The target is the protein TonB from Parvularcula.

Target sequence: MISTKKSARASIPAALAAVFLGSVGSSFAMAQEPALVKAVPPEYPRAAERRDLEGEVIVSIVVGDDGSVSSATVVSATPPGIFDTAATRAVQRWKFEPGKPATLTKKIQFKLTG

Starting nanobody, numbered sequentially along its chain: QVQLQESGGGLVQPGGSLRLSCAASGFTSSIFLMGWFRQAPGKEREFVAASKTSDGRTNYADSVKGRFTISTDNAKNTVYLQMNSLNSGDTAVYYCAALPESRSGGVLGDDGFYWGQGTQVTVSS

Backbone model:
């Protein structure tokens, strides 16, 4: 049996990375949102990986004043019930820029081949 | 321009019920999600319920499951929240939220959702 070439990684959307365009007069959409300082990728559920299932989870994230995640709640999951816990467990270990408490919404994609 | 108009908030006794509604207008693309968040005094806004417009699937915060029901009239871009068995922990400003298809590929915090002005729900005896 040949080991699979598929990478079982849940991706963090590139939009979670802070984009800084230093220049005169230009604007940056991220001034109000705390920057993500530490991203923990979700673990791909083994049963989903084995069945080649992919999906996405939209998570509502409450960021406290110290930059920690105080709450992570599933807003939408496709398919439901498969990736939900993996997404919230990962998000709960994220760290954001302190001093900017907020409620954020993030999409977490689960793709097998990137 | 995008507008979300909530209605239906008010004062209610514990154990009572309220029905919130929110009509969305001015969207240039179809709406991917509609839902409700709430903010109690001294707390950050928290998720309550959402409905995906394409298939009607719903998600609820654990604190409201079994008591609250979200429903939609997609032809009118309107979402409803039936709130039953209310208790003092449900006192908050309730905000309607809508995520258009044009933003569904990169859902980021409040920039991904459009928000209503909020409607106050107060549960007290």
């Amino acid at each position: 049996m040949i080991s699979t070439k598929k990478s079982a990684r849940a991706s963090i959307p590139a939009a979670l990375a802070a984009v800084f365009l230093g220049s005169v007069g230009s604007s940056f959409a991220m001034a109000q949102e705390p920057a993500l300082v530490k991203a923990v990728p979700p673990e791909y559920p083994r049963a989903a990986e084995r069945r080649d299932l992919e999906g996405e989870v939209i998570v509502s994230i409450v960021v406290g004043d110290d930059g920690s995640v105080s709450s992570a709640t599933v807003v939408s999951a496709t398919p439901p019930g498969i990736f939900d816990t993996a997404a919230t467990r990962a998000v709960q270990r994220w760290k954001f820029e302190p001093g900017k408490p907020a409620t954020l919404t993030k999409k977490i994609q689960f793709k097998l081949t990137g | 321009q995008v507008q979300l108009q909530e209605s239906g908030g008010g004062l209610v006794q514990p154990g009572g019920s309220l029905r919130l509604s929110c009509a969305a207008s001015g969207f240039t693309s179809s709406i991917f999600l509609m839902g409700w968040f709430r903010q109690a005094p001294g707390k950050e806004r928290e998720f309550v319920a959402a409905s995906k417009t394409s298939d009607g699937r719903t998600n609820y915060a654990d604190s409201v499951k079994g008591r609250f029901t979200i429903s939609t009239d997609n032809a009118k871009n309107t979402v409803y929240l039936q709130m039953n068995s209310l208790n003092s922990g449900d006192t908050a400003v309730y905000y309607c939220a809508a995520l258009p298809e044009s933003r569904s590929g990169g859902v980021l915090g409040d920039d991904g959702f459009y928000w209503g002005q909020g409607t106050q729900v107060t549960v007290s005896s």

All structures and effects on binding described here are computed, so they are plausible estimates rather than measurements.

## Candidate 1: positions 52 and 108

The nanobody received asparagine in place of Lys52 in CDR2 and tryptophan in place of Leu108 in CDR3, and came out behind the starting design in the prediction. Lys52 had hydrogen-bonded to target Thr78, while Leu108 only grazed target Thr105 and Lys106. The mutant could not be placed reliably, but the shorter asparagine may have fallen short of Thr78.

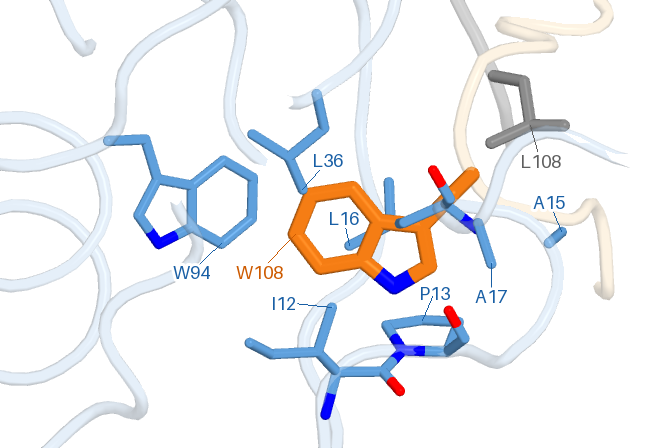
Tryptophan (orange) in place of Leu108 (gray), overlaid on the earlier pose, with target residues including Leu16, Leu36 and Trp94 in blue. The close-ups each come from a single predicted structure, whose polar contacts are dashed; some don't hold up in repeat predictions, and the text doesn't count them.

## Candidate 2: positions 59 and 108

Phenylalanine in place of Asn59, with threonine in place of Leu108, was predicted to destabilize the complex. Asn59 in CDR2 had rested against target Val74 and Val75 and hydrogen-bonded to the Val75 backbone. No dependable pose emerged, though a phenyl ring's inability to make that bond offered one explanation.

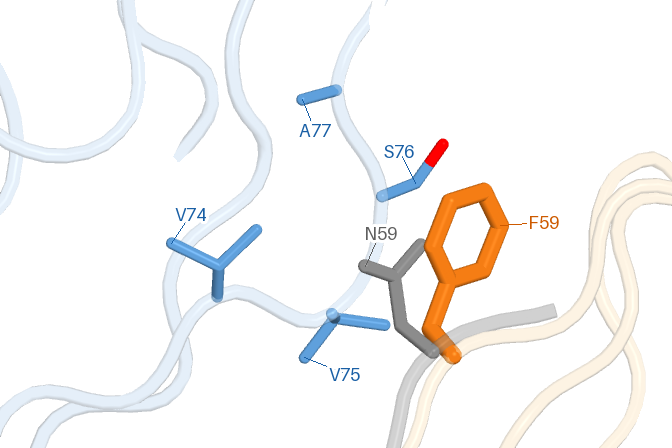
Phenylalanine in place of Asn59, overlaid on the earlier pose beside target Val74 to Ala77.

## Candidate 3: positions 99, 109 and 110

Isoleucine in place of Leu99, aspartate in place of Gly109 and histidine in place of Asp110, all in CDR3, gave a predicted loss. Leu99 had brushed target Ile58 and Asp110 target Thr103, whereas Gly109 had shared a backbone-to-backbone hydrogen bond with target Thr105. A side chain there may have disturbed the pairing, but the new contacts were uncertain.

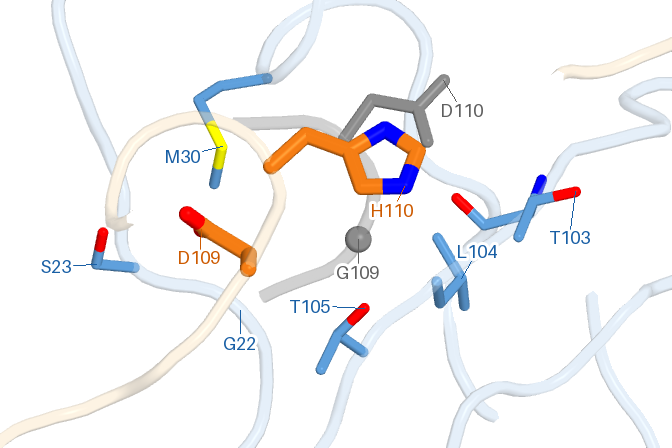
Histidine in place of Asp110 and aspartate in place of Gly109, with target residues including Thr103 to Thr105.

## Candidate 4: positions 111 and 113

With tyrosine in place of Asp111 and aspartate in place of Phe113, the candidate fell behind in the prediction. Of these CDR3 residues, only Phe113 had made a steady contact, lying against target Thr105. The new pose was unresolved, but a small carboxylate would probably replace that ring poorly.

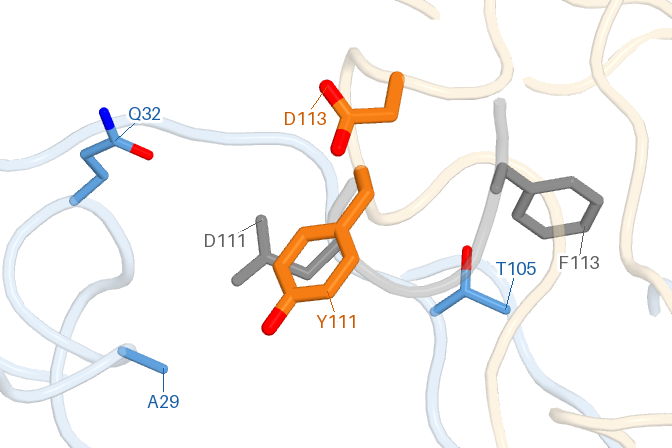
Tyrosine in place of Asp111 and aspartate in place of Phe113, on the earlier pose with target Ala29, Gln32 and Thr105.

## Candidate 5: positions 50 and 105

Lysine in place of Ala50 in CDR2 and alanine in place of Gly105 in CDR3 amounted to a predicted loss. The original residues had lightly touched target Val75 and Lys107, respectively. A long, charged side chain may have fitted badly beside the valine, though there was no trustworthy pose to check.

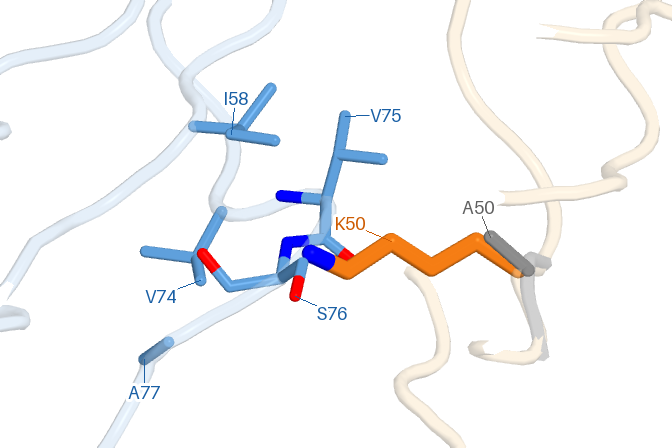
Lysine in place of Ala50, on the earlier pose with target Ile58 and Val74 to Ala77.

## Candidate 6: positions 50 and 104

Glycine in place of Ala50, together with phenylalanine in place of Ser104, was predicted to destabilize the complex. Glycine removed the methyl group near target Val75. Ser104 in CDR3 had bonded to target Lys107 through backbone, which phenylalanine could in principle preserve. With the mutant's placement uncertain, the contacts left the loss unexplained.

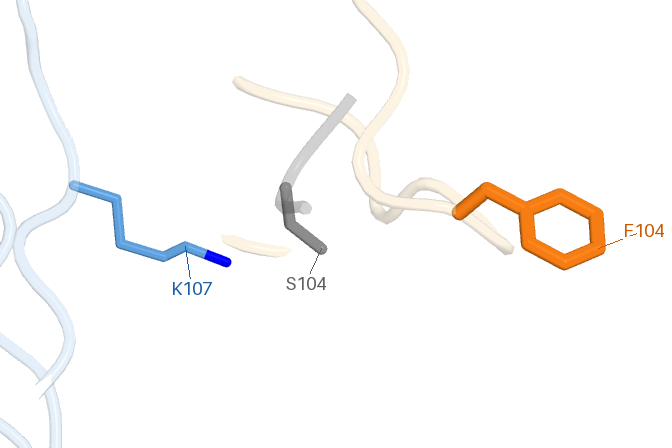
Phenylalanine in place of Ser104, on the earlier pose beside target Lys107.

## Candidate 7: positions 52, 109 and 113

This candidate carried glutamate in place of Lys52, leucine in place of Gly109 and histidine in place of Phe113, and it trailed the incumbent in the prediction. It reversed the charge beside target Thr78 and altered both residues holding target Thr105. No clear pose resulted, and any of the three could have been responsible.

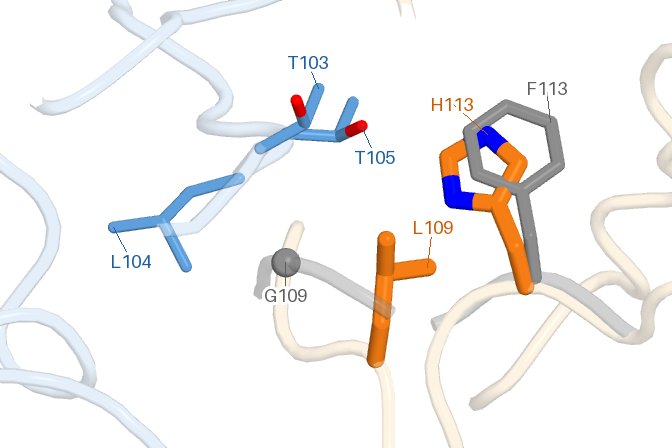
Leucine in place of Gly109 and histidine in place of Phe113, on the earlier pose with target Thr103 to Thr105.

## Candidate 8: positions 33 and 113

Phenylalanine in place of Leu33 and leucine in place of Phe113 brought a predicted loss. Leu33 in CDR1 had sat against target Ser76, and Phe113 against target Thr105. Both positions stayed hydrophobic, so shape may have mattered, although the new packing could not be established.

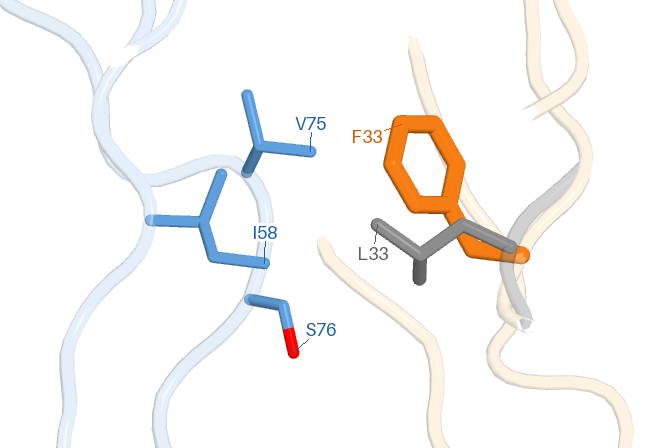
Phenylalanine in place of Leu33, on the earlier pose with target Ile58, Val75 and Ser76.

## Candidate 9: positions 33, 52 and 109

Phenylalanine in place of Leu33, histidine in place of Lys52 and alanine in place of Gly109 came out behind in the prediction. The original residues had engaged target Ser76, Thr78 and Thr105, respectively. Extra bulk at 33 or 109, or shorter reach at 52, could have hurt, but the mutant had no well-defined pose.

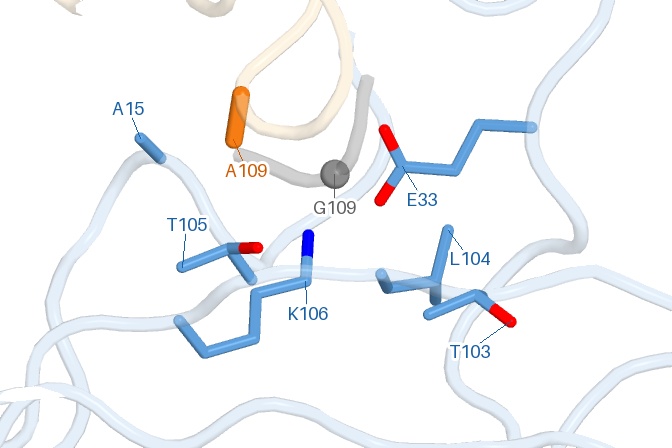
Alanine in place of Gly109, on the earlier pose with target residues including Thr103 to Lys106.

## Candidate 10: positions 33 and 108

Arginine in place of Leu33 and proline in place of Leu108 were predicted to destabilize the complex. Arginine put a charge where leucine had met target Ser76, and proline restricted the backbone next to the nanobody's Gly109. Either was a plausible cost, with no reliable pose to distinguish them.

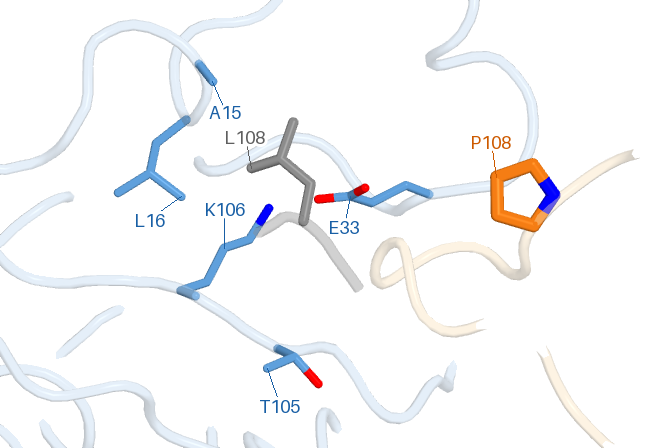
Proline in place of Leu108, on the earlier pose with target residues including Glu33, Thr105 and Lys106.

## Candidate 11: positions 32 and 110

For leucine in place of Phe32 and tryptophan in place of Asp110, the result was a predicted loss. Phe32 in CDR1 had only skimmed target Glu56 and Ile58, as Asp110 had target Thr103. The mutant's position was unclear, and such faint contacts did not explain the result.

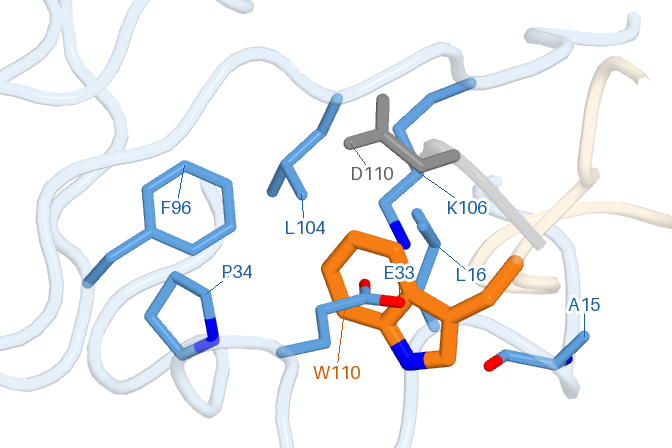
Tryptophan in place of Asp110, on the earlier pose with target residues including Pro34, Phe96 and Leu104.

## Candidate 12: positions 57 and 107

Serine in place of Arg57 in CDR2 and leucine in place of Val107 in CDR3 produced a large predicted gain, and both were carried forward in the new incumbent. Ser57 lay against target Pro80, as arginine had. Val107 had grazed target Lys106 and Lys107, while Leu107 found no steady partner.

These local contacts did not account for the gain. The pose shifted, however, and the nanobody's Lys52 now bonded to the backbone of target Ala77 as well as to Thr78. The nanobody may have seated better overall, but neither mutation could be credited alone.

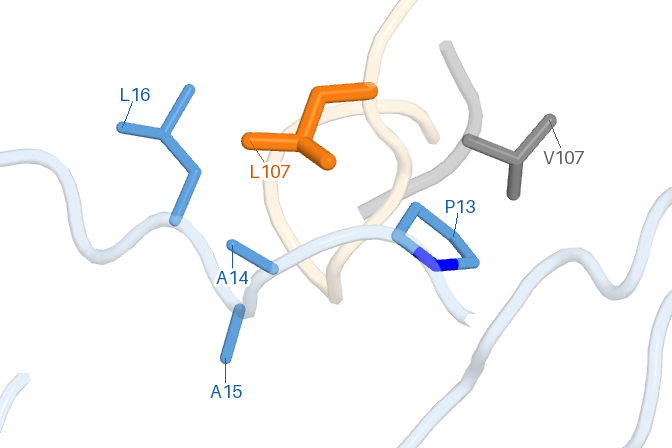
Leucine in place of Val107, with the old nanobody overlaid on the new pose, beside target Pro13 to Leu16.

## Candidate 13: positions 105, 109 and 111

Proline in place of Gly105, serine in place of Gly109 and tyrosine in place of Asp111 came out far behind the new incumbent in the prediction. Position 105 traded a faint contact with target Lys107 for one with target Gln109. Ser109 brushed target Thr105 and Lys106, where this incumbent's glycine had no steady contact, and position 111 remained unengaged.

The pose moved, bringing the nanobody's Phe32 against target Ile58 but breaking the backbone hydrogen bond between its Ser104 and target Lys107. The neighbouring proline may have distorted that part of the loop.

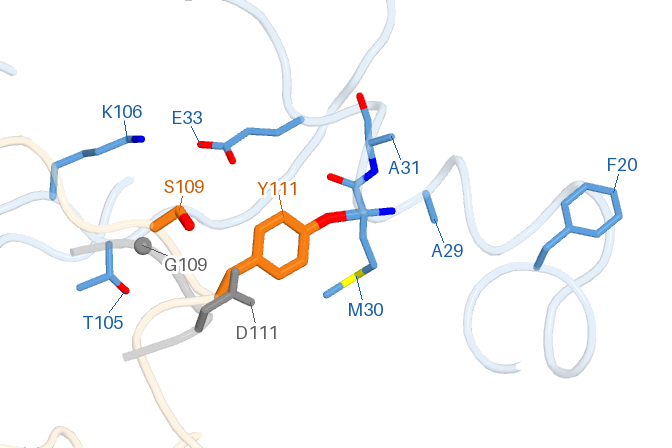
Tyrosine in place of Asp111 and serine in place of Gly109, with target residues including Met30, Thr105 and Lys106.

## Candidate 14: positions 111 and 113

Tryptophan in place of Asp111 and asparagine in place of Phe113 were predicted to destabilize the complex severely. Asp111 had lacked a steady partner, so losing the ring against target Thr105 seemed the likelier cause, although no dependable pose confirmed it.

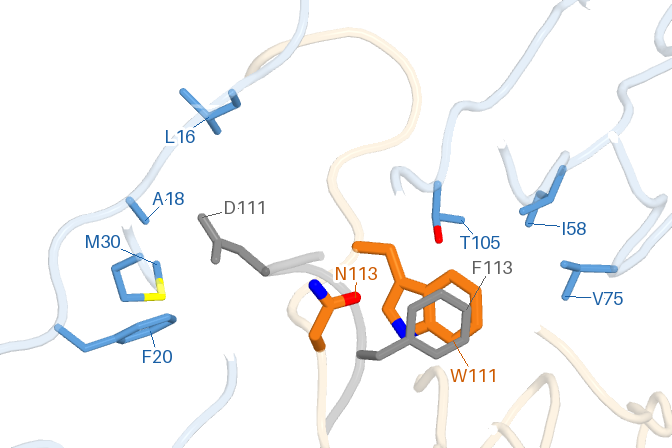
Tryptophan in place of Asp111 and asparagine in place of Phe113, on the earlier pose with target residues including Ile58, Val75 and Thr105.

## Candidate 15: positions 33, 107 and 113

Combining isoleucine in place of Leu33, phenylalanine in place of Leu107 and asparagine in place of Phe113 gave a large predicted loss. Leu107 had made no persistent contact, but Leu33 and Phe113 had covered target Ser76 and Thr105. The new arrangement was uncertain, though altered branching and a small polar amide could each have loosened that packing.

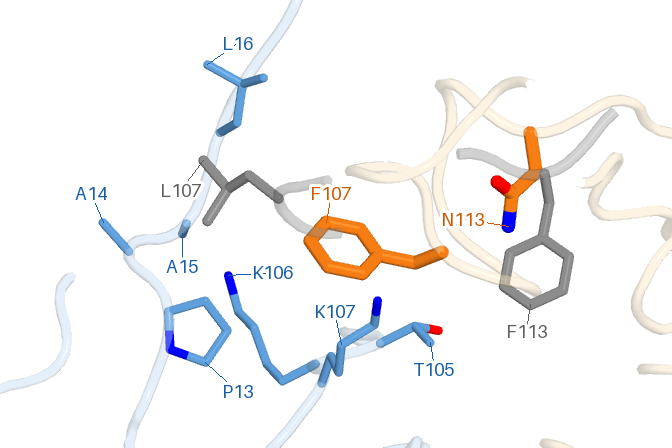
Phenylalanine in place of Leu107 and asparagine in place of Phe113, on the earlier pose with target Pro13 to Leu16 and Thr105 to Lys107.

## Candidate 16: positions 52, 107 and 111

With tyrosine in place of Lys52, tryptophan in place of Leu107 and leucine in place of Asp111, the candidate fell far behind in the prediction. Of the three, only Lys52 had been steadily engaged, bonding to target Ala77 and Thr78. The mutant could not be positioned with confidence, but a rigid phenol would probably struggle to reproduce those bonds.

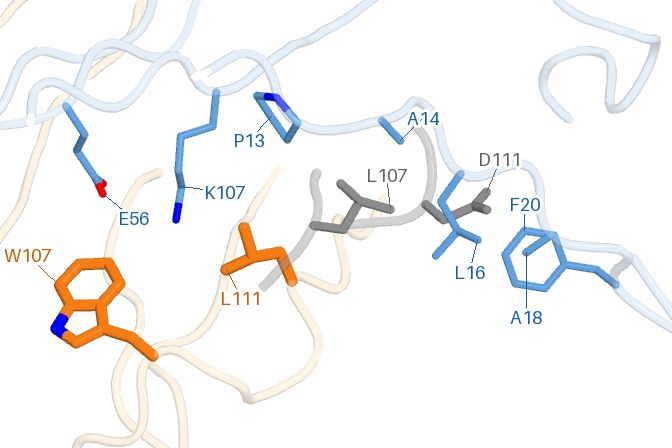
Tryptophan in place of Leu107 and leucine in place of Asp111, on the earlier pose with target residues including Leu16, Phe20 and Lys107.

## Candidate 17: positions 104, 105 and 106

Valine in place of Ser104, aspartate in place of Gly105 and glutamine in place of Gly106 were predicted to stabilize the complex, and all three CDR3 mutations passed into the incumbent. Val104 kept the backbone hydrogen bond to target Lys107. Both glycines had merely brushed that lysine; now Asp105 formed a salt bridge with it, while Gln106 made no steady contact.

Asp105 also sat near the like charge of target Glu56. The salt bridge plausibly outweighed that repulsion, but the aspartate was never tested alone.

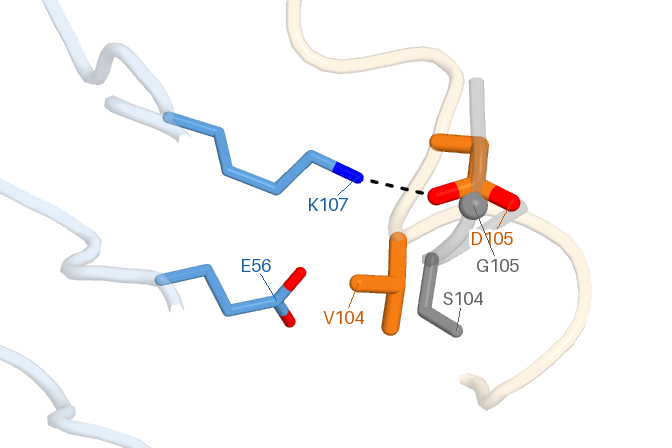
Valine in place of Ser104 and aspartate in place of Gly105, with target Glu56 and Lys107.

## Candidate 18: positions 32, 52 and 108

Tyrosine in place of Phe32, isoleucine in place of Lys52 and isoleucine in place of Leu108 led to a large predicted loss. Tyr32 gained a hydrogen bond to target Ser76, which phenylalanine had only grazed, and position 108 stayed marginal. Ile52 leaned on target Ser76 but gave up lysine's bonds to target Ala77 and Thr78.

Elsewhere, the nanobody's Leu33 lost its packing against target Ser76, and its Val104 lost the bond to target Lys107. The new contacts apparently could not repay these losses.

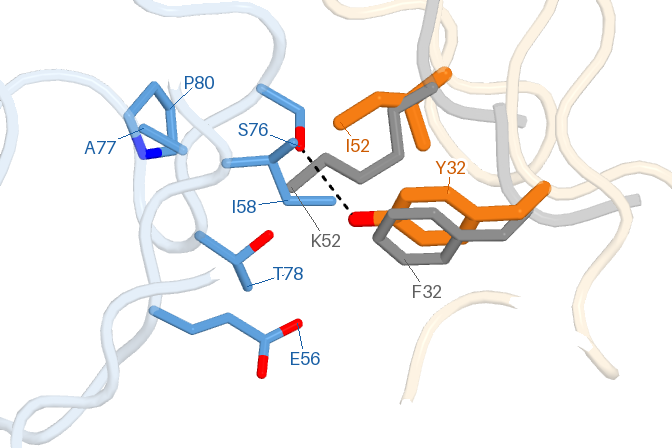
Isoleucine in place of Lys52 and tyrosine in place of Phe32, with target residues including Ile58 and Ser76 to Thr78.

## The resulting design

Candidate 17 was the best overall, far ahead of the start in the prediction and with a confidently modelled interface. It differed from the start by Ser57, Val104, Asp105, Gln106 and Leu107.

Final sequence: QVQLQESGGGLVQPGGSLRLSCAASGFTSSIFLMGWFRQAPGKEREFVAASKTSDGSTNYADSVKGRFTISTDNAKNTVYLQMNSLNSGDTAVYYCAALPESRVDQLLGDDGFYWGQGTQVTVSS

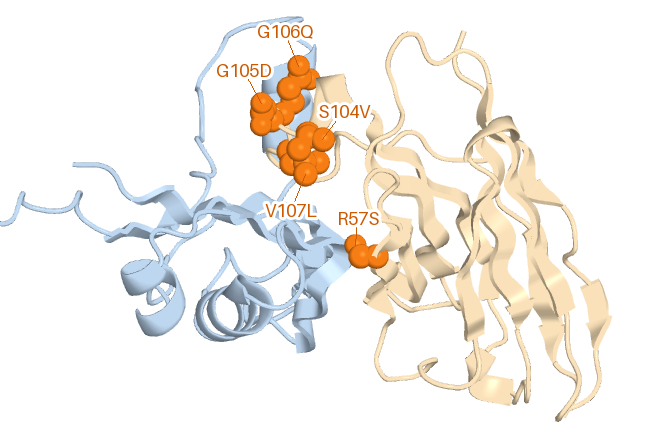
The whole final complex, with the target in pale blue, the nanobody in pale orange and the side chains that differ from the start as orange spheres.

## What this target wants from a binder

The predictions favored a binder that packed across TonB's strands and hydrogen-bonded to their backbone. In the nanobody's framework, Phe47 covered target Ser60, Thr73 and Val75, Glu44 lay against target Val62, Pro101 and Ala102, and Arg45 made a backbone hydrogen bond to target Thr103. None of the three was varied.

Along target residues 74 to 78, the favored side chains were an aliphatic leucine at binder position 33, a long hydrogen-bond donor, lysine, at 52, and an asparagine amide at 59. Target Thr105 was best served by glycine at 109 for backbone pairing and phenylalanine at 113 for packing. Target Lys107 took a backbone bond from Val104 and a salt bridge from the acidic Asp105. A small serine at 57 was favored jointly with leucine at 107, which rested on target Ile58 in the final model.

The predictions argued against replacing the nanobody's Leu33, Lys52, Gly109 or Phe113, and no candidate with a large aromatic at 107, 108, 110 or 111 came out ahead. Because every mutation had company, these remained inferences from combinations. On balance, the predictions favored keeping those anchors and adjusting the loop residues around them.